A binder at this site on a GNAT family acetyltransferase faced a mixed chemical problem. Acidic, basic and aromatic side chains lay close together on a helix, flanked by loops and an exposed strand, so a group that suited one residue could conflict with its neighbor. All structures and binding effects here were computed, with each verdict resting on a model's assessment of the interface rather than on measurement.

Target sequence: MDISIFDIRDQDDVIALWRDCGLLTDKNDPYDDIRRKINHSPDLFFIGRRNGKIIATLMAGYEGRRGWINLLGVAPSAQKSGYGREIMHYAEKELAERGCIKINLQIRHTNKQAINFYQSLGYEEDLVLSMGKRL

Starting nanobody sequence: EVQLLESGGGLVQPGGSLRLSCAASGRTFSSYYMAWFRQAPGKERELVSEIKPNGNANYADSVKGRFTISRDNSKNTLYLQMNSLKPEDTAVYYCNALKLSKRTVSEYWGQGTLVTVSS

This is the structural model for those sequences.
């Protein structure tokens, strides 16, 4: 799998992949999500390709204390081929090289498949409440 | 290029043990992310266990506490010790290697070794 940083020419294909993965919601505009990421640590927005086709995305973040994984998507036609594991290991290595020592992520409590996937990579539940507020 | 060859599969009774081996070609084995996958008949291939270059290991919940992954970098060999085997562990087991470069993740697969757990 070939890894590159997101380029604006990828936008429509990335949003299509997110839609196919069920990652889009009515609460978030994917075009605004991309604009905000381009303006903040764009070098942590990873695109995975096979044979020139976009098959995976991962939006990573590092706020100086914790790494974050957002919008991990693998094309449905390419799922069960280990590409999620591949791009996760790539992102973890990139975050570690920046001095990150712990990575956080959020999983919907109903998404047992995602929970099992991350646990197989050594992720564990933090025994904390996660709270959010829209600004 | 990496070549991977599994061995150690076979027929074993429930509660029994097997040790799988995977011989890797080349001298850079120590830098690879190594893993065991398995595929049962009619099911999709699944990650069983992985071991990072730094020696940290992770396990699927279904095998945690029963299976142990290890590596011997001096012999370019990956191992899977499988204890307390169950019929649901019956599958073809595949050795897997990831090589991470600056802009590429290269993946390599073995041909697989069959493990059958049956009385």
């Amino acid at each position: 799998m070939d890894i590159s940083i997101f380029d604006i020419r990828d936008q429509d294909d990335v949003i299509a992949l997110w839609r196919d993965c069920g990652l889009l919601t009515d609460k978030n505009d994917p075009y605004d999500d991309i604009r905000r990421k381009i303006n903040h640590s764009p070098d942590l927005f990873f695109i995975g390709r096979r044979n020139g086709k976009i098959i995976a995305t991962l939006m990573a973040g590092y706020e100086g204390r914790r790494g974050w994984i957002n919008l991990l998507g693998v094309a449905p036609s390419a799922q069960k081929s280990g590409y999620g594991r591949e791009i996760m290991h790539y992102a973890e290595k990139e975050l570690a090289e920046r001095g990150c020592i712990k990575i956080n992520l959020q999983i919907r409590h109903t998404n047992k498949q995602a929970i099992n996937f991350y646990q197989s990579l050594g992720y564990e539940e933090d025994l904390v409440l996660s709270m959010g507020k829209r600004l | 290029e990496v070549q991977l060859l599994e061995s150690g599969g076979g027929l074993v009774q429930p509660g029994g043990s097997l040790r799988l081996s995977c011989a890797a070609s080349g001298r850079t084995f120590s830098s690879y992310y190594m893993a065991w996958f398995r595929q049962a008949p009619g099911k999709e291939r699944e990650l069983v266990s992985e071991i990072k270059p730094n020696g940290n290991a992770n396990y699927a919940d279904s095998v945690k506490g029963r299976f142990t992954i290890s590596r011997d970098n001096s012999k370019n060999t990956l191992y899977l010790q499988m204890n307390s085997l169950k019929p649901e562990d019956t599958a073809v087991y595949y050795c897997n290697a990831l090589k991470l470069s600056k802009r590429t993740v290269s993946e390599y697969w073995g041909q697989g070794t069959l493990v059958t757990v049956s009385s």

Residues are numbered sequentially along each chain, not by an antibody scheme. Each variant was made from the working design, the best nanobody up to that point.

## Variant 1: N56I + R103H

N56I + R103H was predicted to be advantageous and became the working design. Binder position 56, in CDR2, had no stable target contact before or after. In CDR3, His103 kept the backbone-to-backbone hydrogen bond that arginine had made with target Ile3. These contacts did not explain the gain.

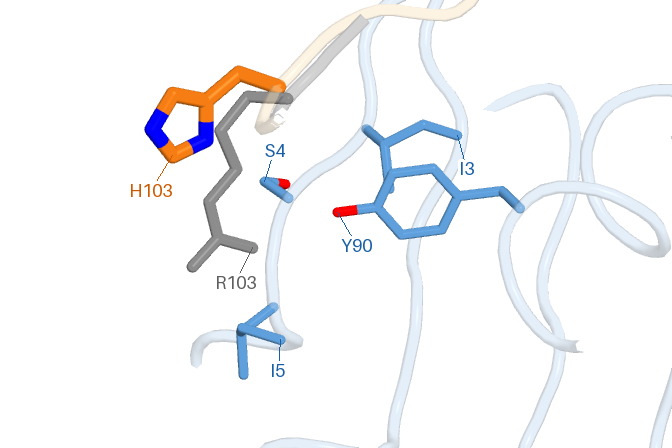
R103H is shown near target Ile3 and Tyr90, with the old side chain in gray, the new one in orange and target residues in blue. Only one of the repeated predictions is pictured each time, with dashes for its possible hydrogen bonds; the text follows the consensus of the predictions, so the two can differ.

## Variant 2: E107S

With E107S, the modelled interface improved greatly, and the substitution was kept. Glu107 in CDR3 had placed its negative charge near target Glu86, whereas serine only grazed that residue. Less repulsion, less bulk or both probably helped, even though binder Glu44 lost its salt bridge to target Lys80.

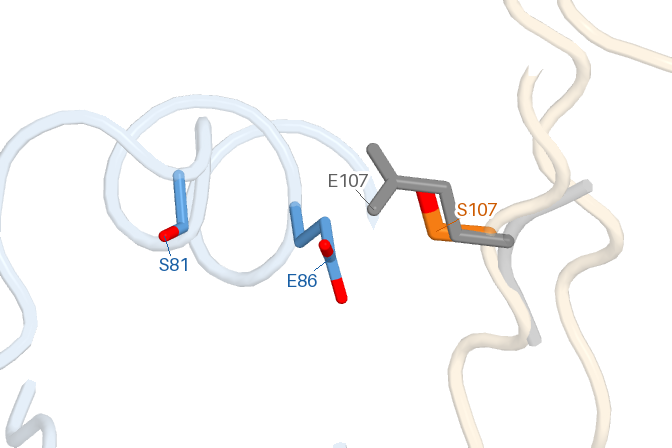
E107S is shown beside target Ser81 and Glu86.

## Variant 3: A35D

A35D was predicted to be strongly deleterious. Ala35 in CDR1 had scarcely reached target Arg85. Aspartate packed against that arginine and formed a salt bridge, but binder Glu50 lost its own bridge to it. The new acid may have competed with an existing partner instead of adding to the interface.

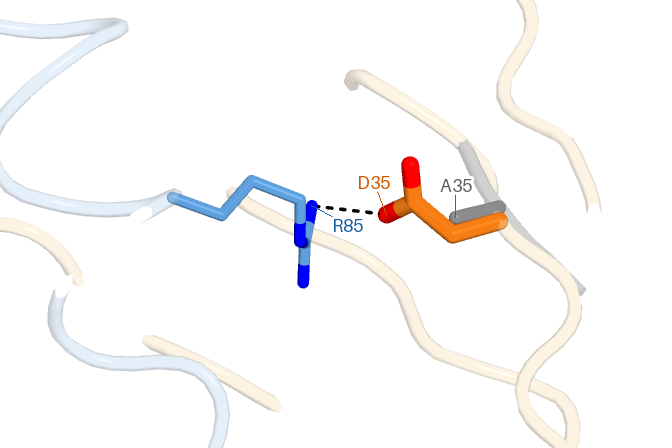
A35D is shown with target Arg85.

## Variant 4: L98Y

Predicted affinity was much lower with L98Y. Like leucine, the CDR3 tyrosine lay against target Arg85 and Glu86, and it added packing and a hydrogen bond with target His89. Nearby contacts shifted: binder Phe37 left target Arg85 for Gly82, and binder Leu100 replaced Val105 against target Tyr90. The larger ring may have disturbed a close fit.

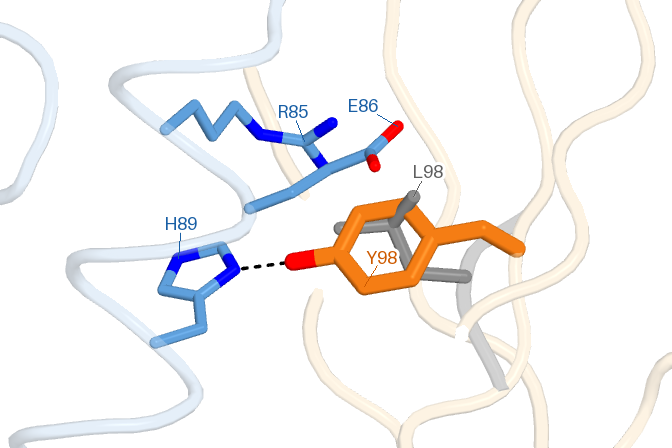
L98Y is shown among target Arg85, Glu86 and His89.

## Variant 5: A35E + K102R

A35E + K102R was predicted to be severely damaging. Binder Ala35 had lightly touched target Arg85, and Lys102 in CDR3 had made a backbone hydrogen bond to target Tyr90. The variant could not be placed reliably on the target. An acid at position 35 was again a suspect, though its effect was not isolated.

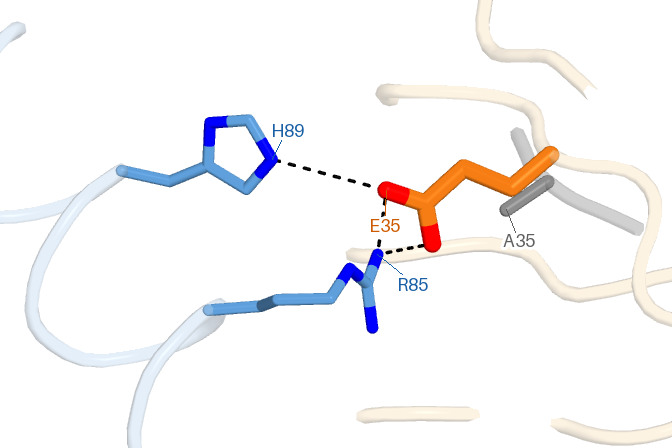
A35E is shown near target Arg85 and His89.

## Variant 6: E50W + T104M

The modelled interface deteriorated sharply with E50W + T104M, and no dependable binding arrangement emerged. Glu50 in CDR2 had formed a salt bridge with target Arg85 and a hydrogen bond with target His89, while Thr104 in CDR3 had only skimmed the target's first strand. Replacing the acid with a bulky ring seemed the likelier cause.

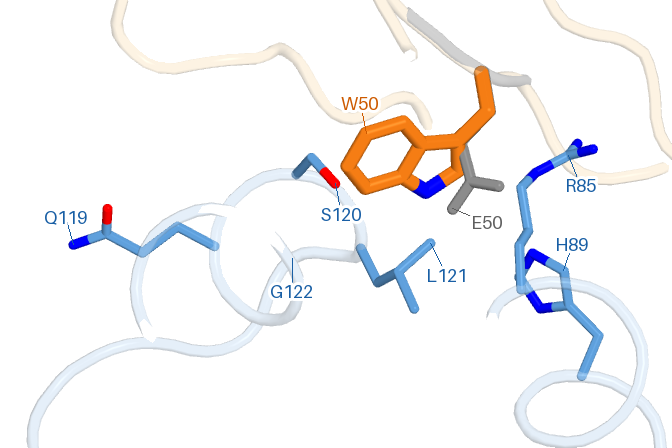
E50W is overlaid on the working design's pose, near target Arg85, His89 and Leu121.

## Variant 7: S107Q

S107Q gave a much lower predicted affinity. Where the binder's serine had made little contact, glutamine packed against target Glu86 and hydrogen-bonded to it and to the backbone of target Ser81 and Gly82. The added bonds did not explain the loss. Since both glutamate and neutral glutamine fared poorly, small size probably mattered here beyond charge alone.

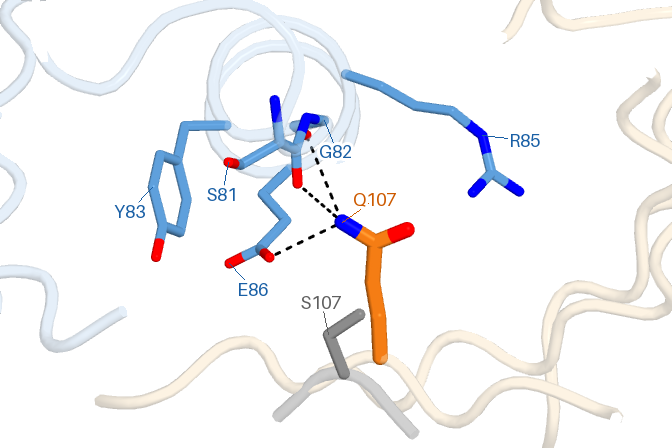
S107Q is shown with target Ser81, Gly82 and Glu86.

## Variant 8: T28G + K52L

Predicted affinity was higher with T28G + K52L, and both substitutions were carried forward. Position 28 in CDR1 had no persistent target contact in either form. In CDR2, Lys52 gave up a salt bridge to target Glu92, and leucine merely brushed target His89. The contacts offered no clear reason for the improvement.

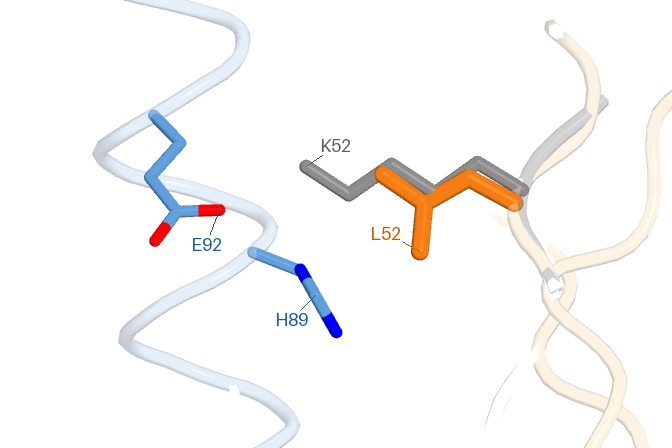
K52L is shown beside target His89 and Glu92.

## Variant 9: L100D

L100D was predicted to be highly deleterious. Leu100 in CDR3 had rested against target His89 and Lys93, and with aspartate the nanobody's placement became uncertain. Although an acid can pair with lysine, this position apparently depended on nonpolar packing, which a histidine ring and a lysine's hydrocarbon stem can both support.

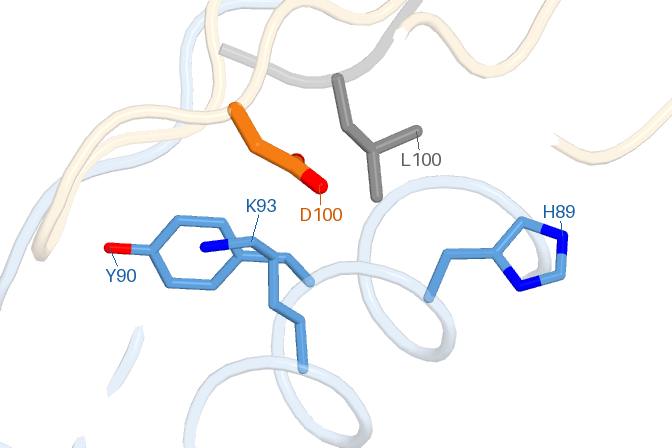
L100D is shown near target His89, Tyr90 and Lys93.

## Variant 10: L52G + V105K

With L52G + V105K, the modelled interface deteriorated greatly, leaving no trustworthy pose. Binder Leu52 had made only glancing contact with target His89. Val105 in CDR3 had packed against target Glu86 and Tyr90 while bonding backbone to backbone with target Met1. A long, charged lysine may have fitted poorly there, although glycine could also have loosened CDR2.

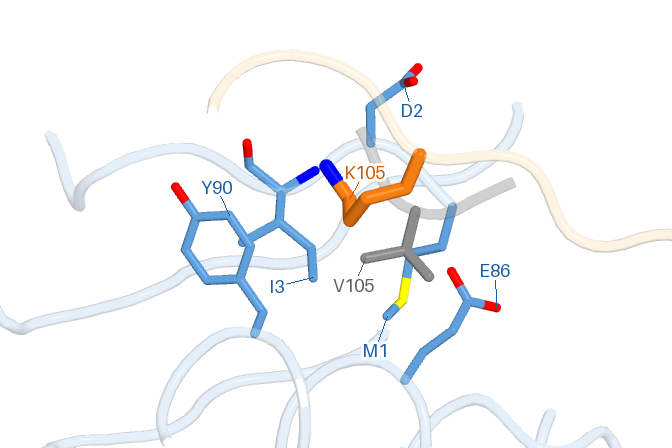
V105K is shown with target Met1, Ile3, Glu86 and Tyr90.

## Variant 11: L52K

The reversion L52K was predicted to be damaging. It exchanged the binder's light contact with target His89 for the original salt bridge to target Glu92. This isolated position 52 and supported leucine over lysine. The bridge perhaps failed to repay the cost of stripping water from the charges and immobilizing a flexible side chain.

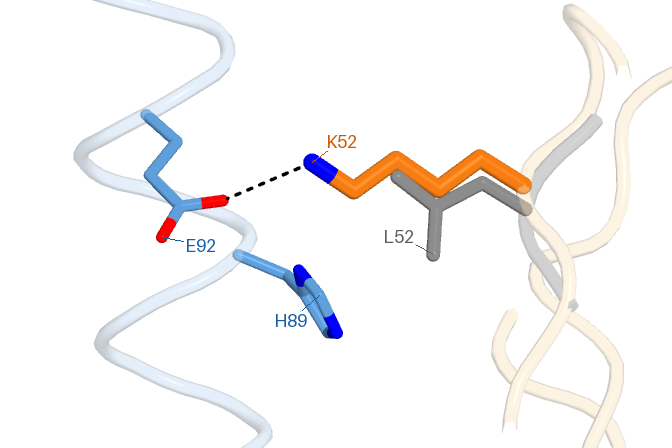
L52K is shown near target His89 and Glu92.

## Variant 12: L52E + T104D

L52E + T104D lowered predicted affinity. Both binder positions had previously made only faint contact. Now Glu52 sat near target Glu92, and Asp104 near target Asp2. Repulsion between like charges was a plausible cause at either site.

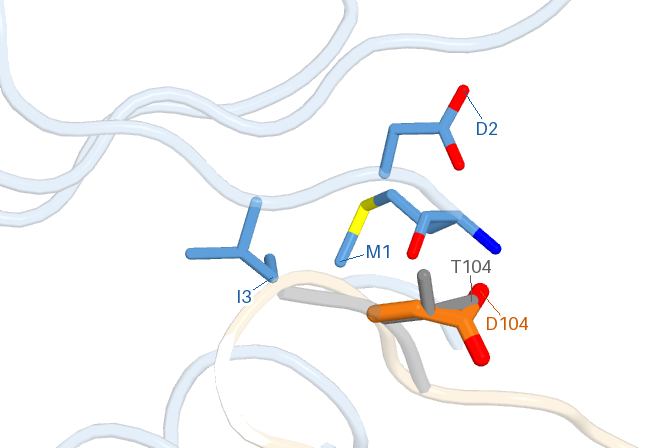
T104D is shown alongside target Met1, Asp2 and Ile3.

## Variant 13: L52I + N58E

L52I + N58E was predicted to be very damaging. Isoleucine preserved the binder's slight contact with target His89. Glu58 in CDR2 still lay against target Leu121 and Gly122, but lacked asparagine's hydrogen bond to the Leu121 backbone. That loss may have mattered, since a carboxylate cannot donate a hydrogen bond as an amide can.

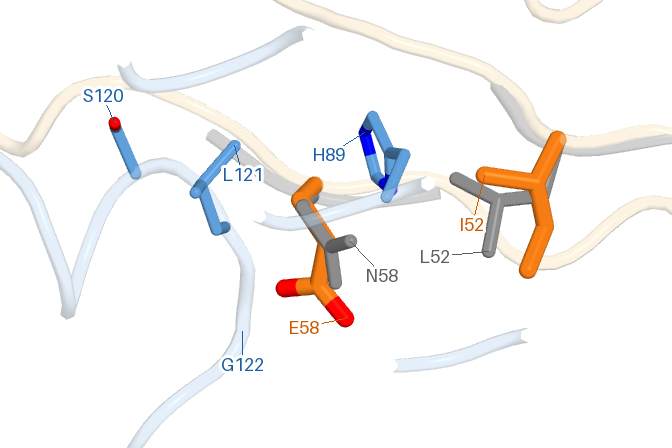
N58E and L52I are shown with target His89, Leu121 and Gly122.

## Variant 14: E50Y + K102I

Predicted affinity fell steeply with E50Y + K102I, and the complex could not be modelled with confidence. Tyrosine removed the binder carboxylate that had engaged target Arg85 and His89. Binder Lys102 had bonded to target Tyr90 through its backbone, which isoleucine could in principle preserve, so suspicion again fell mainly on position 50.

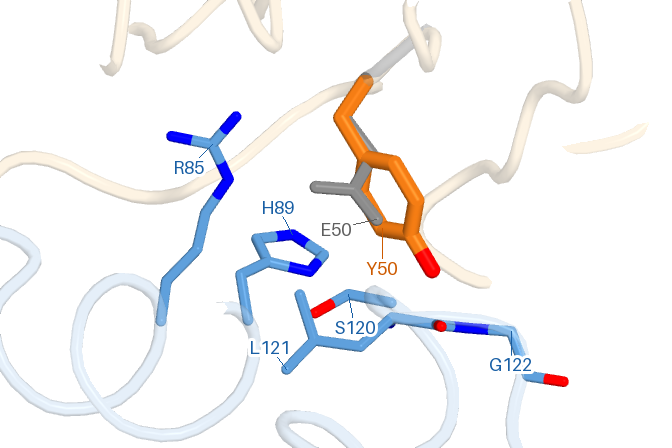
E50Y is superimposed on the working design's pose, beside target Arg85 and His89.

## Variant 15: L98R

L98R was predicted to be strongly deleterious. Binder Leu98 had nestled against target Arg85 and Glu86, but arginine yielded no reliable pose. Together with the tyrosine result, this suggested limited room for larger side chains, perhaps compounded here by a positive charge near target Arg85.

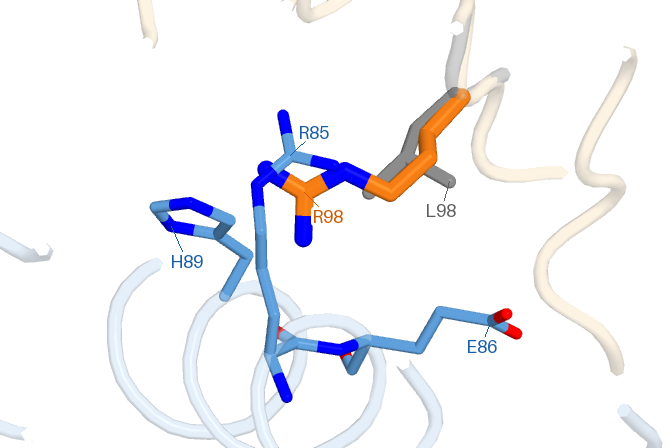
L98R is overlaid on the working design's pose, among target Arg85, Glu86 and His89.

## Variant 16: N58L + Y59Q

The modelled interface deteriorated with N58L + Y59Q. In CDR2, Leu58 kept the packing against target Leu121 and Gly122 but lost the hydrogen bond, while Gln59 lost tyrosine's marginal contact with target Gln119 and Ser120. Binder Glu50 gained packing against target Arg85 and His89, and binder Leu47 left that arginine. The result was consistent with a useful amide at position 58, without proving it.

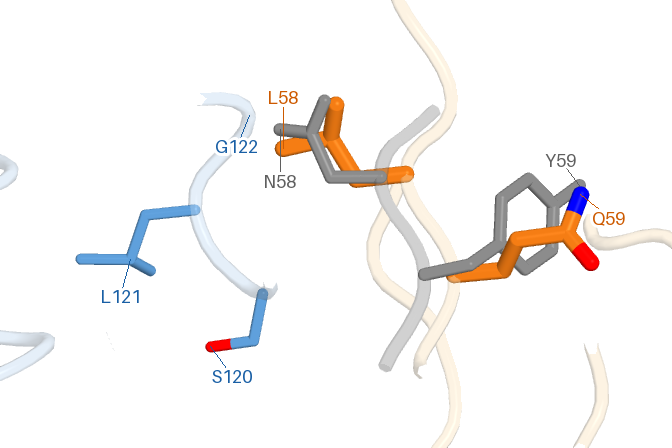
N58L and Y59Q are shown near target Ser120, Leu121 and Gly122.

## Variant 17: Y33E + Y59F

Y33E + Y59F was predicted to be severely deleterious, and the binding geometry was left unresolved. Tyr33 in CDR1 had packed against target His89, whereas binder Tyr59 had hardly touched target Gln119 and Ser120. Trading the ring at position 33 for an acid was probably more disruptive than removing a hydroxyl at 59.

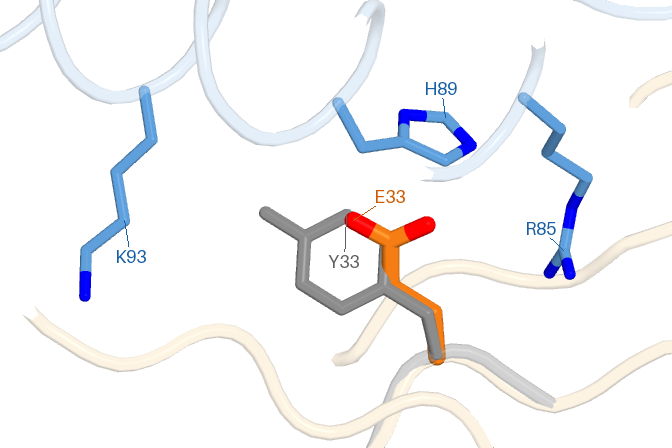
Y33E is laid onto the working design's pose, near target Arg85, His89 and Lys93.

## The resulting design

Variant 8 was the best overall, with a predicted affinity far higher than the starting nanobody's and a confidently modelled interface. It carried T28G + K52L + N56I + R103H + E107S.

Final sequence: EVQLLESGGGLVQPGGSLRLSCAASGRGFSSYYMAWFRQAPGKERELVSEILPNGIANYADSVKGRFTISRDNSKNTLYLQMNSLKPEDTAVYYCNALKLSKHTVSSYWGQGTLVTVSS

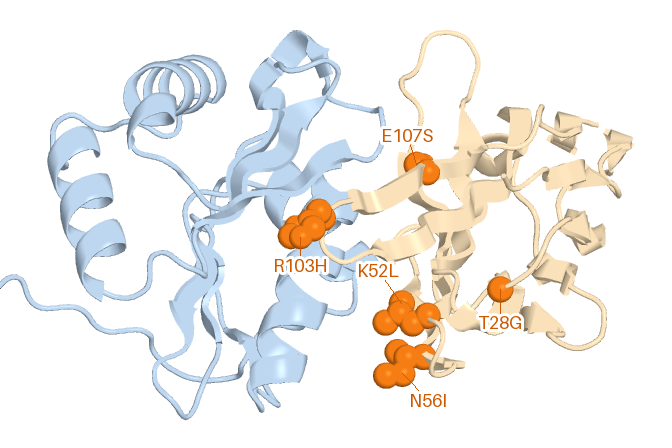
The whole final complex is shown with the target in pale blue, the binder in pale orange and side chains that differ from the start as orange spheres.

## What the predictions favored

The predictions favored a binder organized around target Arg85 and His89. An acid at binder position 50 engaged both, supported by binder Asn96, Phe37 and Leu47 at the arginine and by aromatic Tyr33 at the histidine. Aliphatic side chains at binder positions 98, 100 and 105 covered the helix, while the CDR3 backbone paired with the target's first strand. Binder Asn58 supplied an amide to the backbone of target Leu121. At the margins, small, neutral serine was preferred at binder position 107, and leucine over lysine at 52. Support for positions 33, 50, 58 and 105 came from contacts and paired substitutions, so it was less direct.

The predictions argued against an extra acid at binder position 35, larger side chains at 98 or 107, charges in the nonpolar packing positions, and acids facing target Asp2, Glu86 or Glu92. They favored preserving a close fit over adding salt bridges or hydrogen bonds for their own sake.